# Editing a minibinder against a Pseudonocardia core-binding domain

Target, a core-binding (CB) domain-containing protein from Pseudonocardia: MNITGTTLGPFVAWLVTRERDEQTRRRHRMVVEHYLVWCRTERVPRHERRARYLAVPPGGITGDHAAEALERFDEFRRIQALTEVADR

Starting design, a 94-residue minibinder: HSFLGLGLSKEQMAASAAEIVRKYSGTEMFRRMFDRLAAKNPDFARFYEAVKAAAAGRPGELRREIEGMSYEQVFDFYLFFLYVRENVEDALAQ

Computed backbone of the complex, before any changes:
């Protein structure tokens, strides 16, 4: 099988419960992928990353849409952290 | 529209993954997140073992692994390393 599971698959699956529009979910994933790689190539202190990334959003994406995607991602990560603690 | 890798090669992504393991693998959260994915995805498990070996100074297995992988597959696996790093850094910062 050439189909591989995506490592952001859990985030996208979680988004189904929060965002009904498929195009919006795809946009959120695209922003998150770009942000994660961007953070690797930019040596920006953790507390400055959000603001600095939003100054240069990916093409075709408004700063508001990028901010929305990262807020959803932060929310997902908080829920995952709570799940990891509960599984201990 | 895809922003795959932002111009990184498979080799650069693999090296970055190894650096992430070297820096963060002492953290229980890091290991639990990787073990959970590796338990579900045998291809990821093999990649992760190769990255751990590279982090310990044995890069040959990782070089061979990425030769057999598509760019997209290496990128997908690399994203998980970046994702876990973000989570661990947030947890350490409290």
């Amino acid at each position: 099988m050439n189909i591989t599971g995506t490592t952001l698959g859990p985030f996208v699956a979680w988004l189904v419960t929060r965002e009904r529009d498929e195009q919006t979910r795809r946009r959120h994933r695209m922003v998150v992928e770009h942000y994660l790689v961007w953070c690797r190539t930019e040596r920006v202190p953790r507390h400055e990353r959000r603001a600095r990334y939003l100054a240069v959003p990916p093409g075709g994406i408004t700063g508001d849409h990028a901010a929305e995607a990262l807020e959803r991602f932060d929310e997902f990560r908080r829920i995952q952290a709570l799940t990891e603690v509960a599984d201990r | 529209h895809s922003f795959l890798g932002l111009g990184l090669s498979k080799e650069q992504m693999a090296a970055s993954a190894a650096e992430i393991v070297r820096k963060y693998s002492g953290t229980e959260m890091f290991r639990r997140m990787f073990d959970r994915l590796a338990a579900k995805n045998p291809d990821f498990a093999r990649f992760y073992e190769a990255v751990k070996a590279a982090a310990a100074g044995r890069p040959g297995e990782l070089r061979r692994e990425i030769e057999g992988m598509s760019y997209e597959q290496v990128f997908d696996f690399y994203l998980f390393f970046l994702y876990v790093r973000e989570n661990v850094e947030d947890a350490l910062a409290q």

The site is mostly helical, with hydrophobic target residues L36, V37 and F73 alongside arginines R40, R46, R49 and R77. The binder meets it mainly through helix 5 and an N-terminal loop. Every structure and binding outcome here is a computational prediction, not a measurement.

Edits are always to the binder. Each design is built from and compared with the current lead, initially the starting design.

## 1. Positions 3 and 28

Problem: What does F3L/E28Q, in the N-terminal loop and helix 2, do?

Solution: Predicted affinity is far lower, and no reliable bound structure emerges. Binder F3 lies against target M30 and H34, while binder E28 has no stable partner. Losing the aromatic ring may be the cause, but the edits are not tested separately.

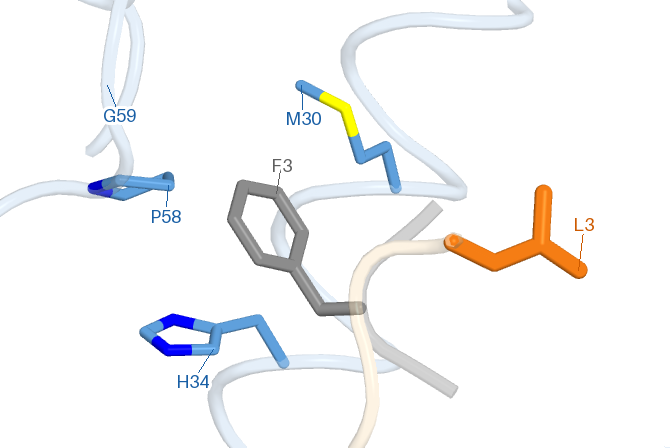
F3L overlaid on the earlier pose near target M30 and H34, with the old side chain gray, the new orange and target residues blue. Each close-up shows one of several predicted models, with close polar atoms joined by dashes; the text counts only contacts that most of the models share.

## 2. Position 86

Problem: How does E86W, a large aromatic in helix 5, fare?

Solution: It is predicted to diminish binding sharply. Binder E86 forms a salt bridge with target R49, whereas the tryptophan design cannot be placed with confidence. The rigid double ring may be too bulky here.

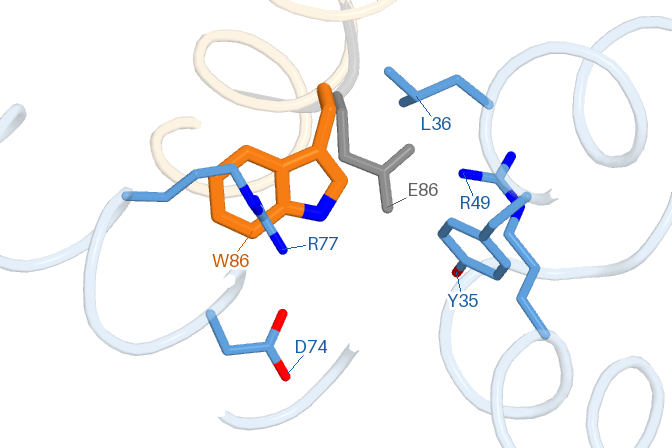
E86W overlaid on the earlier pose near target Y35, L36, R49 and R77.

## 3. Positions 41 and 77

Problem: What follows from N41S/F77L, in a loop and helix 5?

Solution: The design is inferior by the score. Neither original residue holds a contact, nor does the serine. Binder L77 now reaches target I3, and binder D43 and M69 meet target M1. These added contacts leave the decline unexplained.

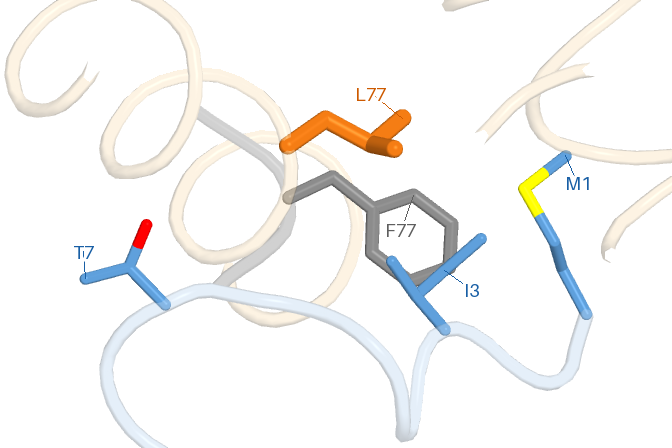
F77L with target M1, I3 and T7.

## 4. Position 86

Problem: What about E86M, which trades charge for a flexible hydrophobic chain?

Solution: It is predicted to boost binding and becomes the current lead. Binder M86 gives up the salt bridge but nestles against target Y35, L36, C39, R49 and R77. Target R49 now pairs with binder D90 instead of E89. Methionine probably fits among these hydrophobic groups and arginine stems better than glutamate or tryptophan.

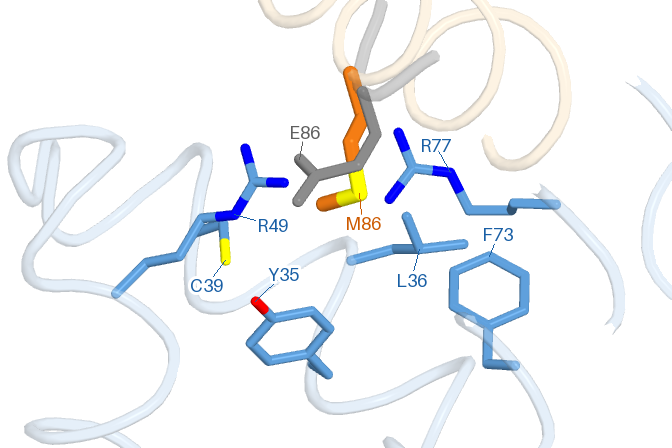
E86M with target Y35, L36, C39, R49 and R77.

## 5. Positions 85 and 86

Problem: How does R85E/M86E, placing two acids side by side, compare?

Solution: Predicted affinity is lower. Binder E85 replaces a like-charge encounter with target R40 by a salt bridge, but E86 only grazes the methionine's surroundings, and binder E19 loses its bridge to target R43. Given design 4, the lost methionine is the likelier cause.

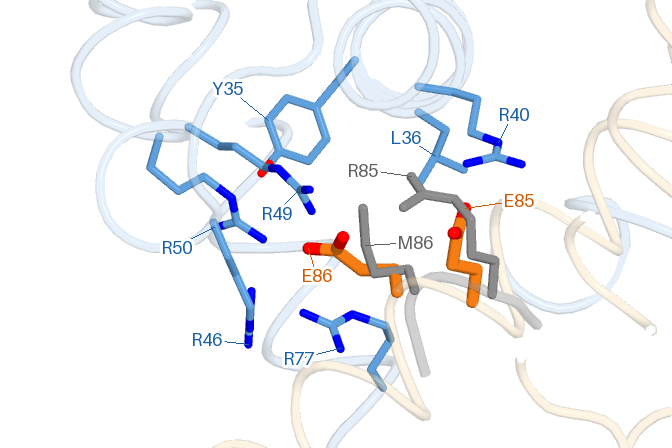
R85E/M86E with target Y35, L36, R40, R49 and R77.

## 6. Positions 23 and 73

Problem: What does K23E/Q73K, in helices 1 and 5, do?

Solution: This design is superior by the score and takes over as the current lead. Binder E23 bridges to target R40, where lysine had no steady contact; position 73 has none before or after. Binder E89 regains target R49, while M86 loses target C39 and R49. The new charge pair plausibly helps, though neither edit is isolated.

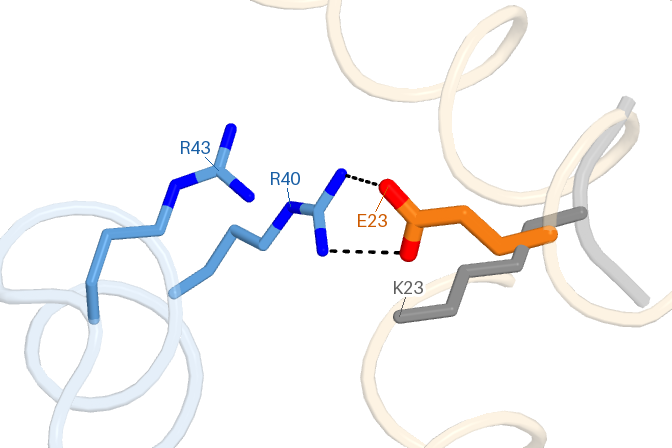
K23E with target R40 and R43.

## 7. Positions 5, 85 and 89

Problem: What comes of G5S/R85E/E89Q, in the N-terminal loop and helix 5?

Solution: Predicted affinity is essentially unchanged, so the current lead stays. Binder S5, like glycine, only brushes target V37. Binder E85 gains a salt bridge to target R40, while Q89 trades its bridge to target R49 for a hydrogen bond. The effects may cancel, or each may be small.

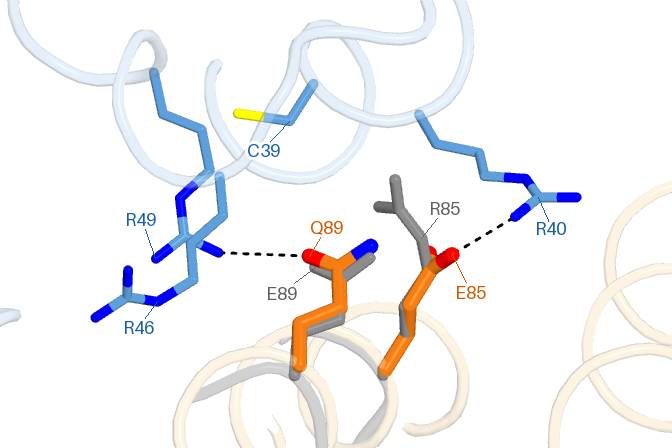
R85E/E89Q with target R40, R46 and R49.

## 8. Positions 1 and 90

Problem: How does H1F/D90H, near opposite ends of the binder, fare?

Solution: The pair is predicted to diminish binding greatly, leaving no trustworthy pose. Binder H1 hardly meets target M30, but binder D90 bridges to target R46 and R77. Histidine lacks the negative charge for that role, making D90H the stronger suspect.

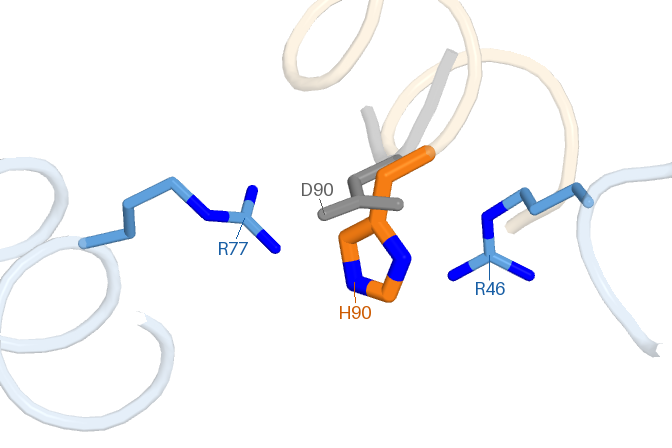
D90H overlaid on the earlier pose near target R46 and R77.

## 9. Positions 5, 37 and 85

Problem: What happens with G5S/L37Q/R85E, whose middle edit lies in helix 2?

Solution: Predicted affinity is higher, and all three edits enter the current lead. Binder E85 bridges to target R40, replacing an arginine close to target R40 and R49. Binder S5 still skims target V37, and Q37 loses leucine's contact with target T6. Charge matching may help, but design 7 shares G5S/R85E without gaining, so credit remains uncertain.

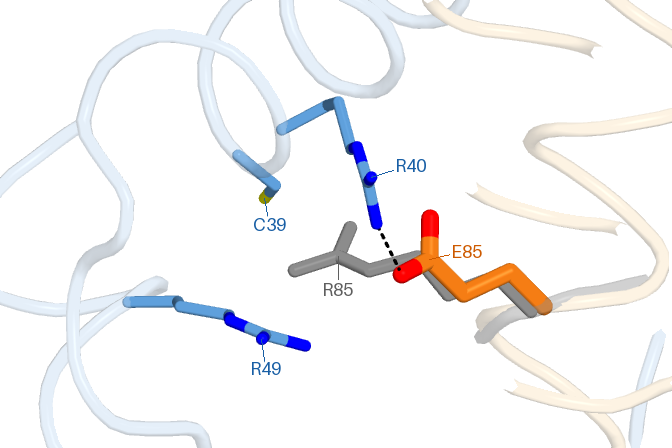
R85E with target C39, R40 and R49.

## 10. Positions 8, 76 and 82

Problem: What is the effect of L8I/D76Q/L82M, in the N-terminal loop and helix 5?

Solution: It is far inferior by the score. Binder D76 rests on target T6 and makes several hydrogen bonds to target T7; glutamine keeps only a backbone bond. Binder M82 retains leucine's partners, and position 8 stays marginal. The short aspartate may be needed to reach the target loop with suitable geometry, though all three edits could contribute.

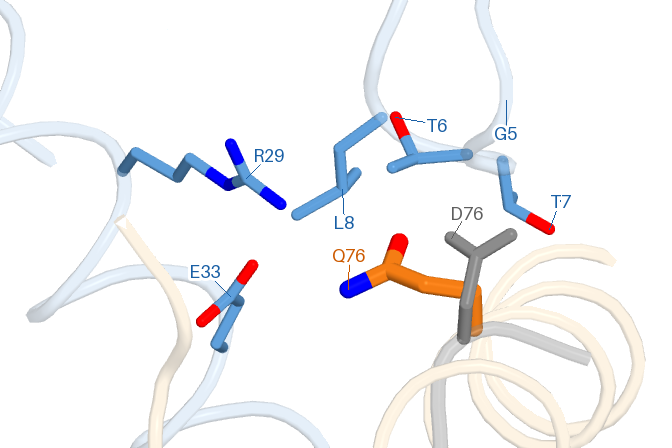
D76Q with target T6, T7 and E33.

## 11. Positions 20, 23 and 86

Problem: How does I20Q/E23R/M86E, across helices 1 and 5, compare?

Solution: Predicted affinity is much lower. Binder Q20 largely loses isoleucine's packing on target R40, and R23 puts a positive charge beside that same arginine. Binder E86 loosens the contacts with target Y35, L36 and R77. Each change could plausibly hurt.

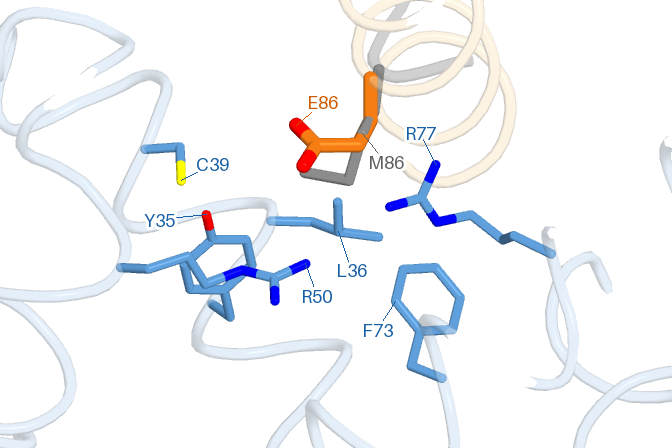
M86E with target Y35, L36 and R77.

## 12. Positions 90 and 93

Problem: What does D90G/A93D, shifting an acid along helix 5, do?

Solution: It is predicted to diminish binding. Binder D93 keeps alanine's packing on target R46 and adds a salt bridge, but G90 loses the bridges to target R46 and R77. The relocated acid apparently cannot compensate, and glycine may also loosen the helix.

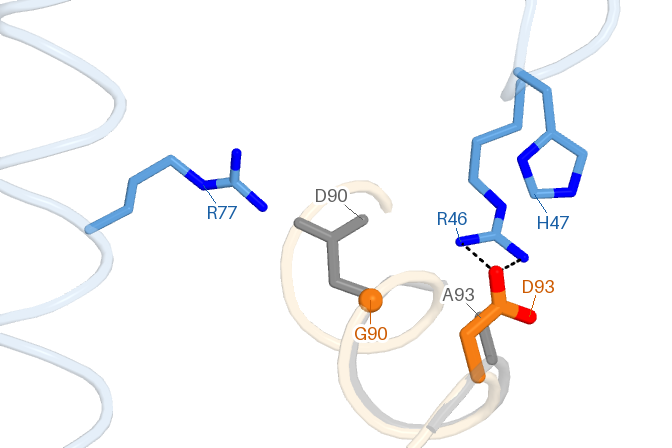
D90G/A93D with target R46, H47 and R77.

## 13. Positions 27 and 85

Problem: What follows from T27I/E85R, a loop edit plus a restored arginine?

Solution: The design is about level by the score, and the current lead stands. Binder position 27 has no lasting contact either way. Binder R85 loses the salt bridge and again sits near target R40 and R49, packing on the former. Charge at 85 therefore seems to matter little.

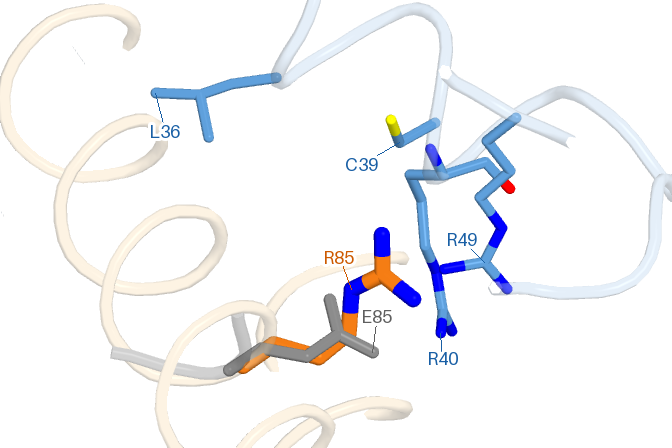
E85R with target L36, R40 and R49.

## 14. Positions 6, 79 and 83

Problem: How does L6Y/L79M/Y83R, in the N-terminal loop and helix 5, fare?

Solution: Predicted affinity is lower. Binder Y6 keeps target H34 but loses V37 and W38, and binder M79 loses target L36. Binder R83 exchanges tyrosine's packing on target F73 and R77 for hydrogen bonds to target Q80 and the T7 backbone. Those polar contacts probably cannot repay the lost hydrophobic packing.

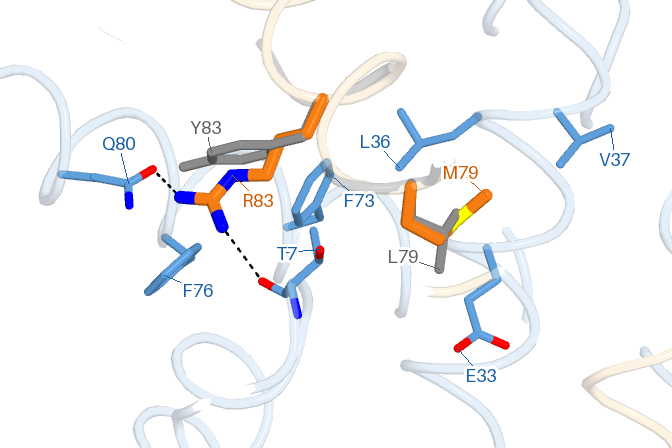
L79M/Y83R with target T7, L36, F73 and Q80.

## 15. Position 36

Problem: What does R36E, a charge reversal in helix 2, do?

Solution: Predicted binding hardly changes, and the edit is not kept. The salt bridge from binder R36 to target E84 disappears with nothing replacing it, suggesting that it contributes little.

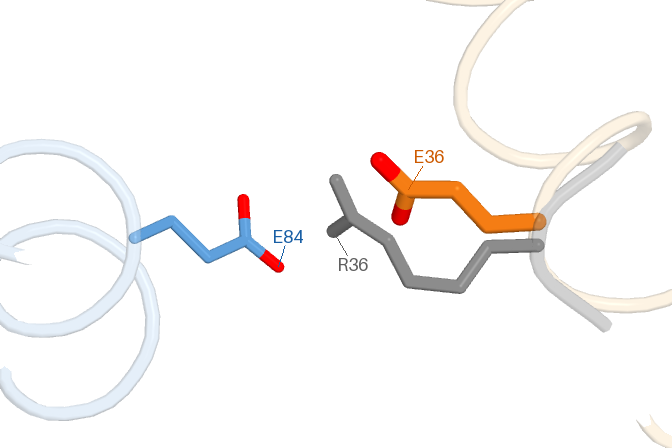
R36E with target E84.

## 16. Position 82

Problem: How does L82Q, a polar side chain in helix 5, compare?

Solution: This single edit is inferior by the score. Binder Q82 still contacts target L36 and R40 but loses V37. An amide probably suits this hydrophobic patch less well than leucine.

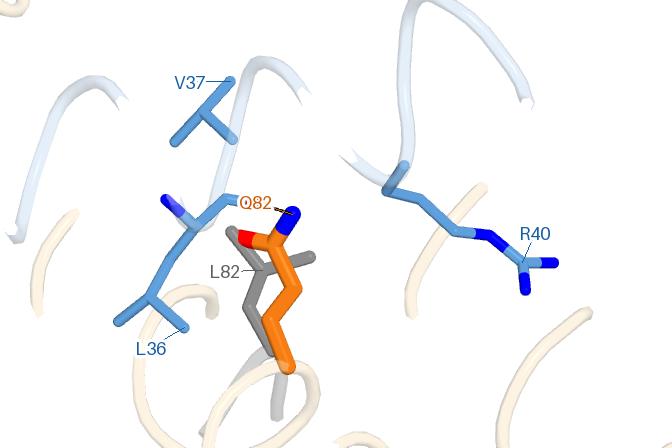
L82Q with target L36, V37 and R40.

## What this target wants

The best overall is design 9, carrying G5S/K23E/L37Q/Q73K/R85E/E86M. Its modelled interface is confident and its predicted affinity far higher than at the start.

Final sequence: HSFLSLGLSKEQMAASAAEIVREYSGTEMFRRMFDRQAAKNPDFARFYEAVKAAAAGRPGELRREIEGMSYEKVFDFYLFFLYVEMNVEDALAQ

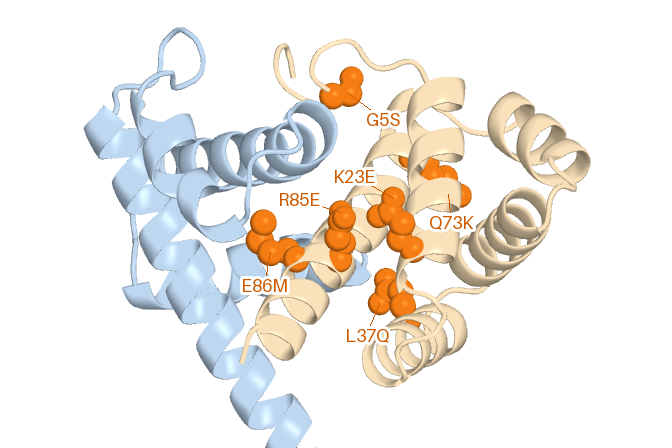
The final complex, target pale blue and binder pale orange, with side chains that differ from the start as orange spheres.

The predictions favor a hydrophobic face on helix 5, flanked by acids. Single edits give the clearest evidence: flexible methionine at binder position 86, against target Y35, L36 and R77, and leucine at 82, against target L36 and V37.

Combined edits suggest keeping the packing of binder F3, L6, I20, L79 and Y83. They also favor short aspartates at binder 76, for target T7, and at 90, for target R46 and R77, plus glutamate at 23, for target R40. Charge at binder 36 and 85 appears negotiable.

The predictions argue against tryptophan or glutamate at 86 and glutamine at 82 and, less directly, against arginine at 23 or removing the acids at 76 and 90.